Biochemist: The target is a transglycosylase SLT domain-containing protein.

Target sequence: MKNVLLVGLLALTSSAIAQDCFEMAGRDYHIEPDLLRAISFRESSWRPDAMNVVSNESYAVGMMQIHSQNFSHLAQYGITPGNLYRDPCMNVYTGAYYLAIAFKRWGYSWRAVGAYNAGFRETEAQERKRQKYAQEIQAIYIGIKKNAPPE

Starting minibinder: SDEEDEALDRADQAPARVLAAELFELDRMAETGESGGLSAEEVRQLRIEVLKLIIYYLTRYLKRSKDPVKRPYYKFLIRRFKELLAEVEAE

Co-folded model of the target and the binder:
């Protein structure tokens, strides 16, 4: 077996190569990584520094647009808003965590994907919002699978 | 039972929320230099101690949790905070 543990290669492996967080979160939660990529594209266009501010108390942060209403819940894990903004991997994995909650509730389904945006309230208005969001994500997902750049 | 696990999680998670608030403020002090009379080394040492405590409580949460959605998240966060701790220790 060829030994590839050169000093330079080891340093690059340990410090310069970040693990693809979509692949890791997808593996851990049994979610297709391209589904997570599709959500991230819809939410932030894959921008780790994205910030959508509605007010001082209502804003969304980063790759997966984690909304400030979740920050009290996430603090129980030691997570700060700064971590979510500065660490794209933590942001992506946190989005995957919330999607996994939706899949636990409604199965691996497009309805559960819709819940990422519109939550779980069972009203006709919310079902339409979930369906619309799921359709948008599905179109992006199909585009990613065809190796076409999202527009 | 799932109900007992959830109750234990809620009762046991208050320390991590306090530690997150402490980490947030210490990180701000390190970034801005506005540390309220603490030296940079004192801020660094406090960040190390808070990170160690966060990792300690997350490890306890993982050990007690049966929730298949929370367990991978705990594992990921423990690893991620250990990486951050190593970075702060090397400063």
């Amino acid at each position: 077996m060829k030994n590839v543990l050169l000093v330079g290669l080891l340093a690059l492996t340990s410090s310069a190569i970040a693990q693809d967080c979509f692949e890791m979160a997808g593996r851990d939660y049994h979610i297709e990584p391209d589904l997570l990529r599709a959500i991230s594209f819809r939410e932030s266009s894959w921008r780790p520094d994205a910030m959508n501010v509605v007010s001082n108390e209502s804003y969304a942060v980063g790759m997966m647009q984690i909304h400030s209403q979740n920050f009290s819940h996430l603090a129980q894990y030691g997570i700060t808003p700064g971590n979510l903004y500065r660490d794209p991997c933590m942001n992506v994995y946190t989005g995957a965590y919330y999607l996994a909650i939706a899949f636990k509730r409604w199965g691996y389904s497009w309805r559960a994907v819709g819940a990422y945006n519109a939550g779980f309230r069972e009203t006709e208005a919310q079902e339409r919002k979930r369906q619309k969001y799921a359709q948008e994500i599905q179109a992006i997902y199909i585009g990613i699978k065809k190796n076409a750049p999202p527009e | 039972s799932d109900e007992e696990d959830e109750a234990l999680d809620r009762a046991d998670q208050a320390p991590a929320r306090v530690l997150a608030a402490e980490l947030f403020e210490l990180d701000r002090m390190a970034e801005t230099g506005e540390s309220g009379g603490l030296s940079a080394e004192e801020v660094r040492q406090l960040r190390i101690e808070v990170l160690k405590l966060i990792i300690y409580y997350l490890t306890r949460y993982l050990k007690r949790s049966k929730d298949p959605v929370k367990r991978p998240y705990y594992k990921f966060l423990i690893r991620r905070f250990k990486e951050l701790l190593a970075e702060v220790e090397a400063e």

Structural biologist: All structures and binding effects here are computational predictions, not experimental measurements.

Biochemist: With the starting binder as our template, would changing its leucine 58 to alanine and lysine 70 to tyrosine favor binding?

Structural biologist: No, predicted binding is far worse, so the template stays. Leu58 rests against target Tyr77, whereas the short alanine makes no lasting contact. The new Tyr70 lies against target Tyr97, which lysine only grazes. Lost hydrophobic cover on Tyr77 may outweigh that gain, but the edits' effects cannot be separated.

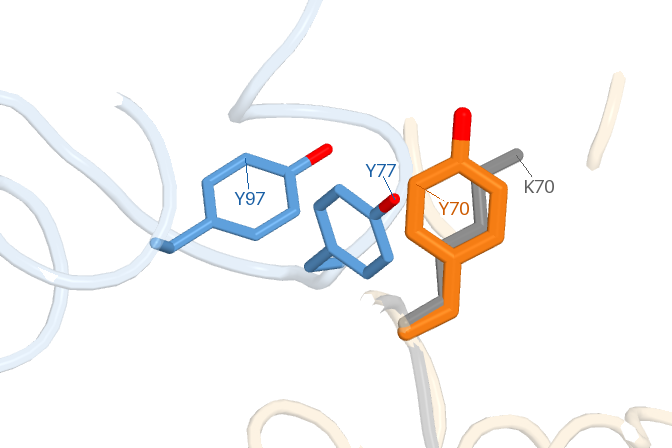
Lysine 70 to tyrosine, with the old side chain gray, the new one orange, and target Tyr77 and Tyr97 blue. Here and below, any dashes link polar atoms that lie close in one sampled model; a bond that most other predictions lack is treated as absent in the text.

Biochemist: Does the variant with glutamine 13 to asparagine and phenylalanine 76 to methionine bind less or more avidly than the template?

Structural biologist: About equally, by prediction, and neither edit is kept. Asn13 stays against target Gln76 and adds a hydrogen bond to it. Met76 retains the ring's contacts with target Met90 and Tyr93 but gives up Met24 and Cys89. A flexible hydrophobic side chain seems adequate here.

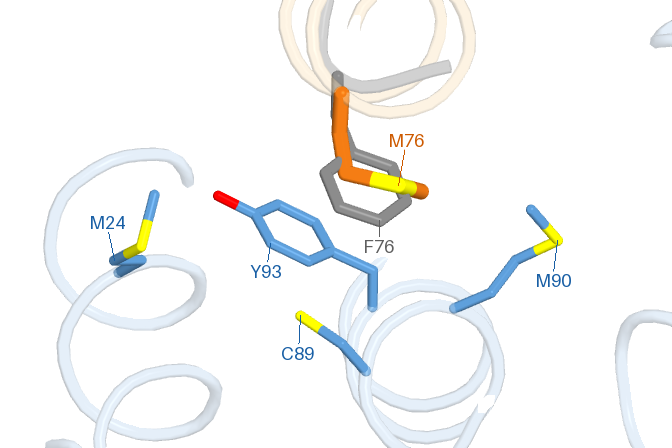
Phenylalanine 76 to methionine, with target Met24, Cys89, Met90 and Tyr93.

Biochemist: Would ordering phenylalanine 24 to histidine with phenylalanine 76 to leucine give me a better binder?

Structural biologist: No, a predicted equivalent, so the template stands. His24 keeps contact with target Thr80 but loses Pro81. Leu76 stays on target Tyr93 and Met24 while trading Cys89 and Met90 for Ala25, Asp28 and Tyr29. Its packing relocates, which may explain the even result.

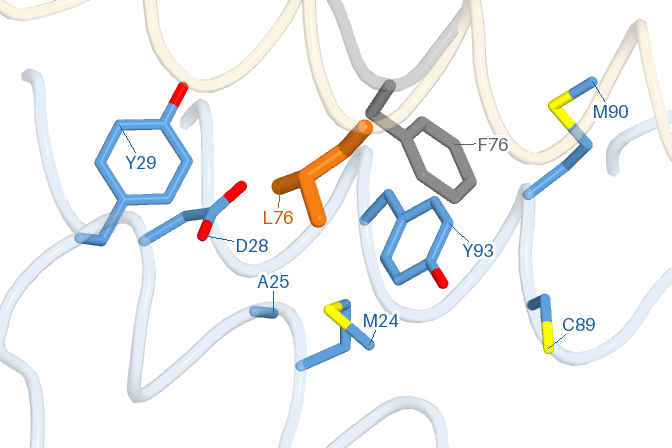
Phenylalanine 76 to leucine, with target Met24, Ala25, Asp28, Tyr29, Cys89, Met90 and Tyr93.

Biochemist: Is valine 69 to leucine with leucine 77 to tyrosine good or bad news for binding?

Structural biologist: Bad news: predicted binding is far worse, and both are dropped. Leu69 exchanges target Tyr97 for Ile101. The binder's new tyrosine hydrogen-bonds to target Thr94 and the Met90 backbone, but loses leucine's contact with target Tyr77. The salt bridge from binder Asp67 to target Lys104 also goes. Perhaps a large, polar-tipped ring fits this hydrophobic spot poorly despite its hydrogen bonds.

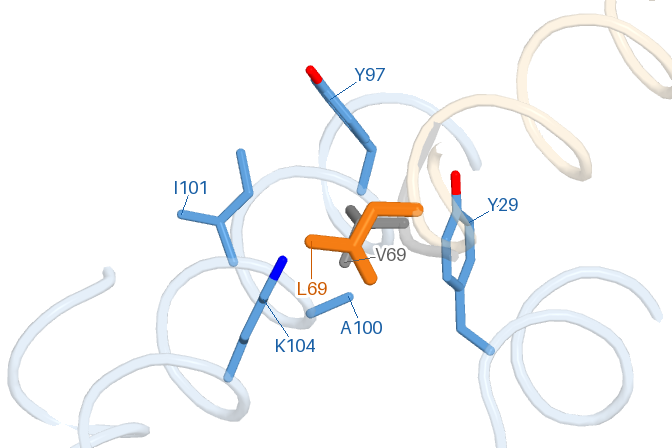
Valine 69 to leucine, with target Tyr29, Tyr97, Ala100, Ile101 and Lys104.

Biochemist: Is tyrosine 61 to arginine with tyrosine 73 to phenylalanine deleterious to binding?

Structural biologist: No, it is predicted to be advantageous, and this variant becomes the template. On helix 2, Tyr61 only brushes target Gln76, whereas arginine hydrogen-bonds to its side chain and backbone. On helix 3, Phe73 keeps the ring among target Leu74, Tyr77, Ile79, Tyr93, Thr94 and Tyr97. It loses the hydroxyl's bond to Thr94 and gains a backbone hydrogen bond to target Tyr29. That largely hydrophobic pocket seems not to need the hydroxyl, though either edit could supply the gain.

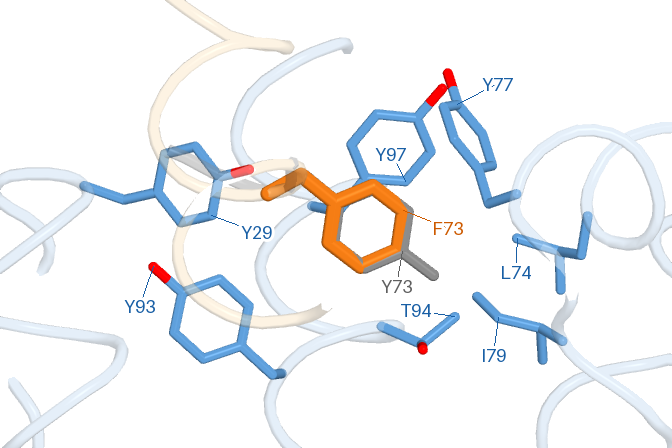
Tyrosine 73 to phenylalanine, with target Tyr29, Leu74, Tyr77, Ile79, Tyr93, Thr94 and Tyr97.

Biochemist: True or false: relative to this new template, leucine 23 to asparagine with aspartate 67 to tryptophan would favor binding.

Structural biologist: False; modelled binding is far worse, so neither is adopted. Leu23 sits against target Thr80, which asparagine hardly reaches. In the binder's loop, Trp67 leans on target Lys104 but cannot pair with its charge as aspartate does. Either loss could contribute, though the contacts don't clearly account for so large a drop.

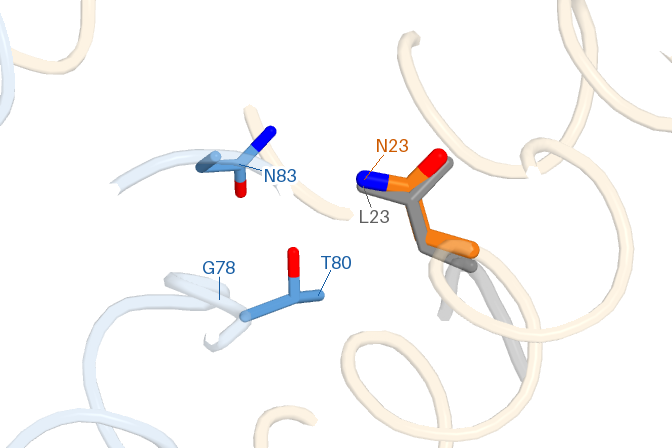
Leucine 23 to asparagine, with target Gly78, Thr80 and Asn83.

Biochemist: With glutamine 13 to valine and phenylalanine 81 to tyrosine, is binding less or more avid?

Structural biologist: About equally avid in the prediction, so the template is unchanged. Val13 loses the hydrogen bond and most of the contact that the template's glutamine makes with target Gln76. Tyr81 still meets target Gly78 and Met90, and adds hydrogen bonds to the backbone of Tyr77, Gly78 and Ile79. The effects may cancel, or both may be small.

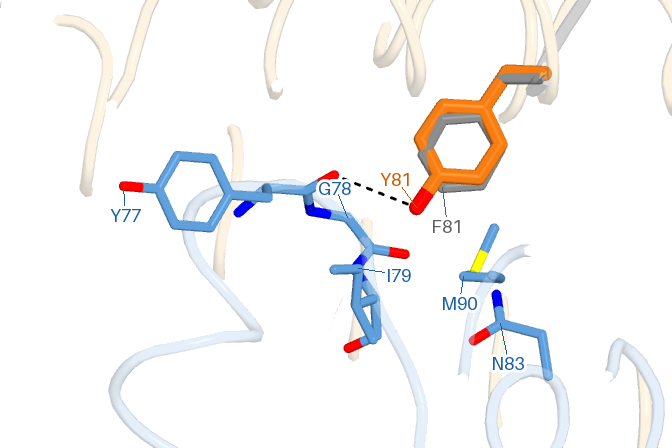
Phenylalanine 81 to tyrosine, with target Tyr77, Gly78, Ile79, Asn83 and Met90.

Biochemist: Would I get a better binder by ordering valine 69 to isoleucine with phenylalanine 73 to leucine?

Structural biologist: No, an equivalent one is expected, and we keep the template. Ile69 preserves valine's contacts and also reaches target Ile101. Leu73 holds on to target Tyr77, Tyr93 and Tyr97 but loses Leu74, Ile79 and Thr94. Binder Asp67 also loses its salt bridge, which suggests that this bridge is not essential.

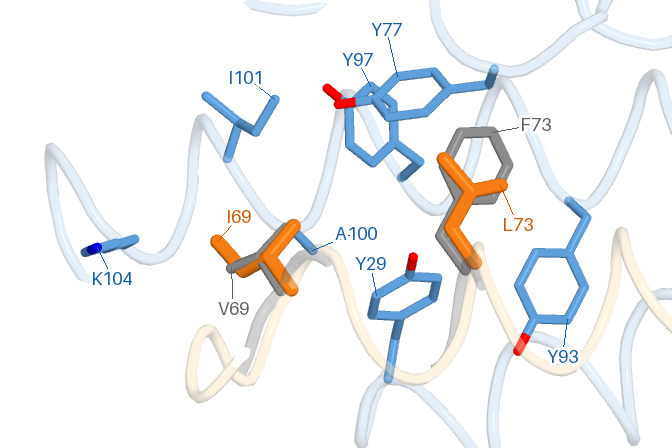
Phenylalanine 73 to leucine and valine 69 to isoleucine, with target residues including Tyr77, Tyr93, Tyr97 and Ile101.

Biochemist: Is proline 15 to asparagine with tyrosine 74 to leucine good or bad news?

Structural biologist: Good news: predicted binding improves, and both edits enter the template. The contacts don't explain why. Position 15 has no stable target contact either way, and binder Leu74 touches target Tyr77 as the tyrosine does. Binder Gln13 and Arg61 even lose some hydrogen bonding to target Gln76. Removing a proline might steady helix 1, since proline lacks the backbone hydrogen a helix uses, but that is an inference.

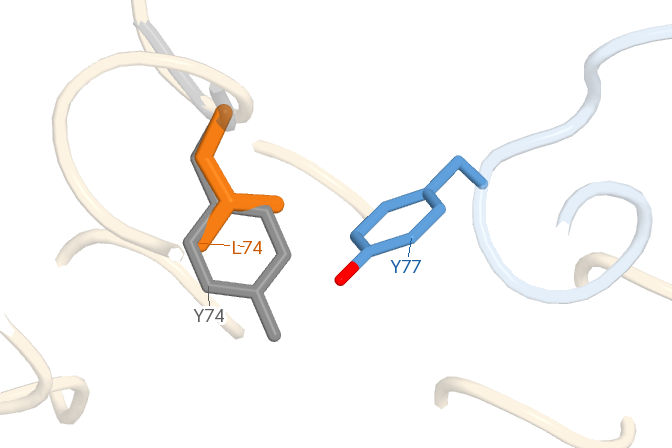
Tyrosine 74 to leucine, with target Tyr77.

Biochemist: Is valine 69 to isoleucine with phenylalanine 81 to tryptophan deleterious?

Structural biologist: No, it is computed to be neutral, and neither is carried forward. Ile69 again adds target Ile101. Trp81 keeps target Gly78 and Met90, adds Ile79 and Asn83, and hydrogen-bonds to the Tyr77 backbone, while binder Asp67 loses its salt bridge. The extra contact brings no net benefit.

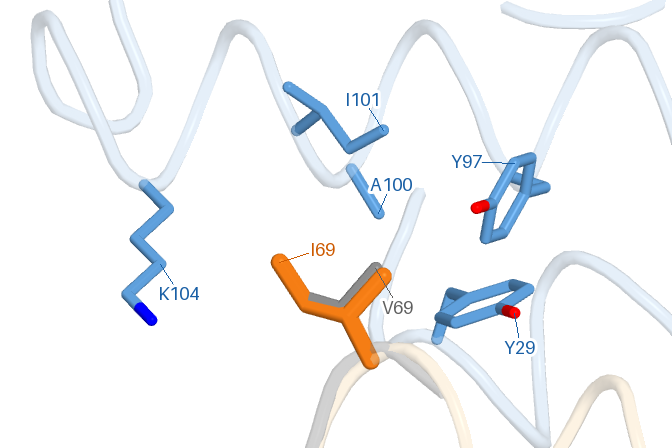
Valine 69 to isoleucine, with target Tyr29, Tyr97, Ala100, Ile101 and Lys104.

Biochemist: True or false: phenylalanine 76 to leucine with phenylalanine 81 to methionine would favor binding.

Structural biologist: False; predicted binding is essentially unaffected, so the template holds. Leu76 again leaves target Cys89 and Met90 for Ala25, Asp28 and Tyr29. Met81 keeps target Met90 but loses Gly78. Apparently neither position strictly needs an aromatic ring.

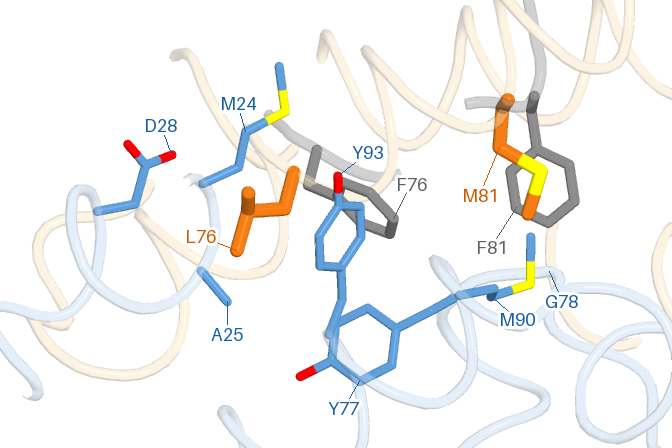
Phenylalanine 76 to leucine and phenylalanine 81 to methionine, with target residues including Met24, Gly78, Met90 and Tyr93.

Biochemist: Does the variant with glutamine 13 to arginine and phenylalanine 73 to leucine bind less or more avidly?

Structural biologist: About equally, as modelled, and it is set aside. Arg13 lies against target Gln76, as glutamine does. Leu73 keeps target Tyr77, Tyr97 and the backbone bond to Tyr29, but withdraws from the rest of the pocket. The contacts don't show why that is tolerated.

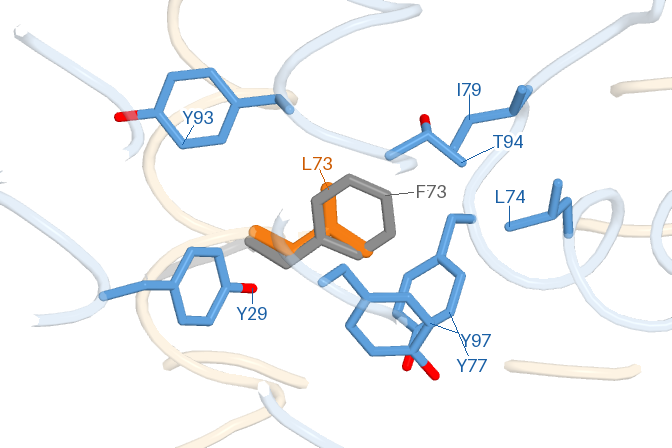
Phenylalanine 73 to leucine, with target Tyr29, Leu74, Tyr77, Ile79, Tyr93, Thr94 and Tyr97.

Biochemist: Would ordering phenylalanine 73 to tryptophan with leucine 77 to tyrosine give me a better binder?

Structural biologist: No, a worse one by prediction, so we retain the template. Trp73 touches the same pocket residues but loses the backbone bond to target Tyr29. Tyrosine at binder position 77 again gives up target Tyr77 while bonding to Thr94 and the Met90 backbone. Its return in another losing pair makes it a suspect, without clearing the tryptophan.

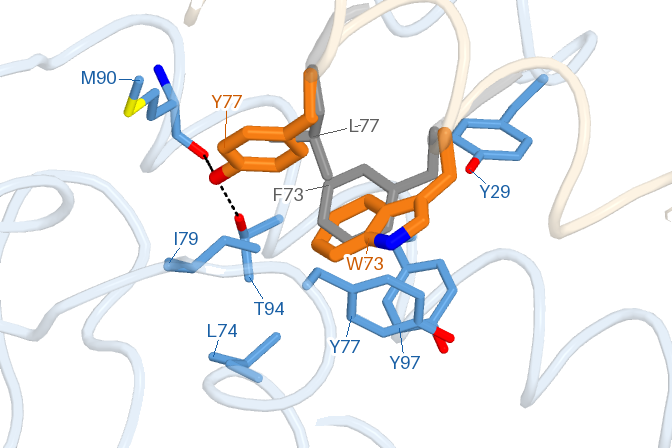
Phenylalanine 73 to tryptophan and leucine 77 to tyrosine, with target residues including Tyr29, Tyr77, Met90 and Thr94.

Biochemist: Is leucine 23 to glutamine with arginine 80 to asparagine good or bad news?

Structural biologist: Neither, according to the prediction, and the template remains. Unlike the shorter asparagine earlier, Gln23 stays against target Thr80, and it hydrogen-bonds to Asn83 and the Gly78 backbone. Asn80 replaces the salt bridge to target Asp87 with a hydrogen bond and loses Met90. Both sites keep compatible partners, which may be enough.

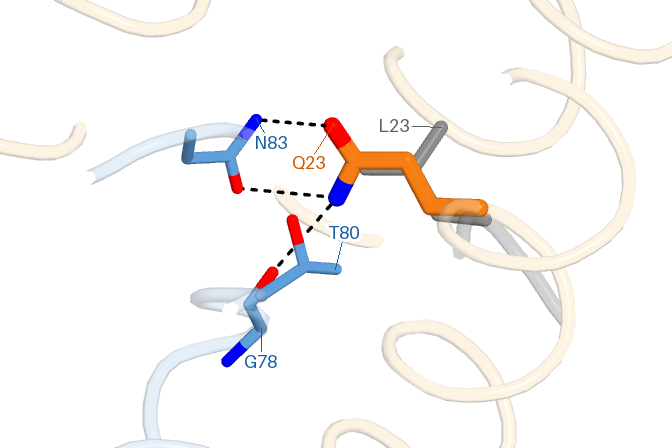
Leucine 23 to glutamine, with target Gly78, Thr80 and Asn83.

Biochemist: Is alanine 16 to tyrosine with arginine 80 to aspartate deleterious?

Structural biologist: Yes, it is predicted to be strongly deleterious, and both are discarded. Tyr16 touches target Gln76, as alanine does, but neighboring binder Arg17 loses its contacts with Gln76 and the target's Ser72 backbone. Asp80 puts a negative charge beside target Asp87 in place of a salt bridge. Repulsion is a likely cause, and crowding by the tyrosine may add to it.

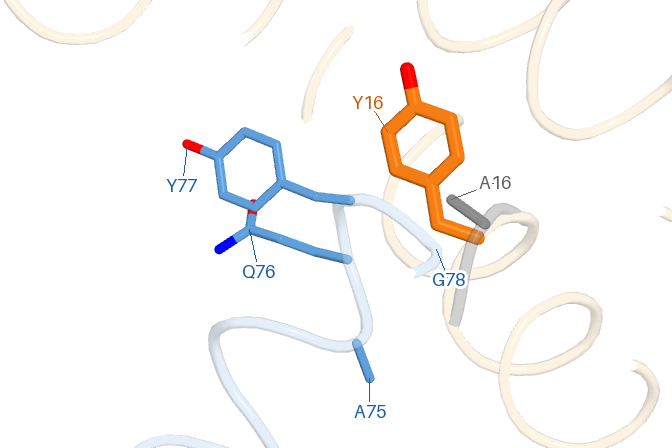
Alanine 16 to tyrosine, with target Ala75, Gln76, Tyr77 and Gly78.

Biochemist: Which design is best overall?

Structural biologist: The template carrying proline 15 to asparagine, tyrosine 61 to arginine, tyrosine 73 to phenylalanine and tyrosine 74 to leucine. It is predicted to bind far better than the start, with a confidently modelled interface.

Final sequence: SDEEDEALDRADQANARVLAAELFELDRMAETGESGGLSAEEVRQLRIEVLKLIIYYLTRRLKRSKDPVKRPFLKFLIRRFKELLAEVEAE

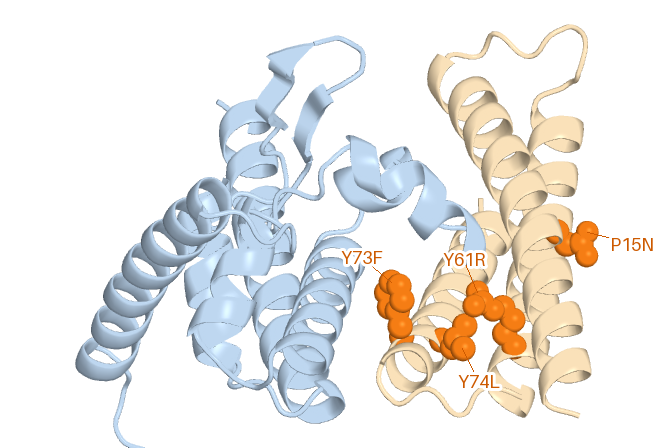
The final complex, with the target pale blue, the binder pale orange, and side chains that differ from the start as orange spheres.

Biochemist: What does this target want from a binder?

Structural biologist: The predictions favor a hydrophobic face on helix 3, set against target Tyr77, Ile79, Met90, Tyr93 and Tyr97. Binder Phe73 and Leu77 form its center, flanked by valine or isoleucine at 69, leucine at 74, and sizeable hydrophobic side chains at 76 and 81. Leucine is also tolerated at 73. From helix 2, Leu58 helps cover target Tyr77.

Around that face, they favor binder Arg61 bonding to target Gln76, arginine or a neutral hydrogen-bond donor at 80 facing target Asp87, and leucine or glutamine at 23 reaching target Thr80. Helix 1 may do better without its proline.

They disfavor variants with aspartate at 80, tyrosine at 77, alanine at 58, or asparagine at 23 alongside tryptophan at 67. Because every edit comes paired with another, each preference at a single position remains an inference.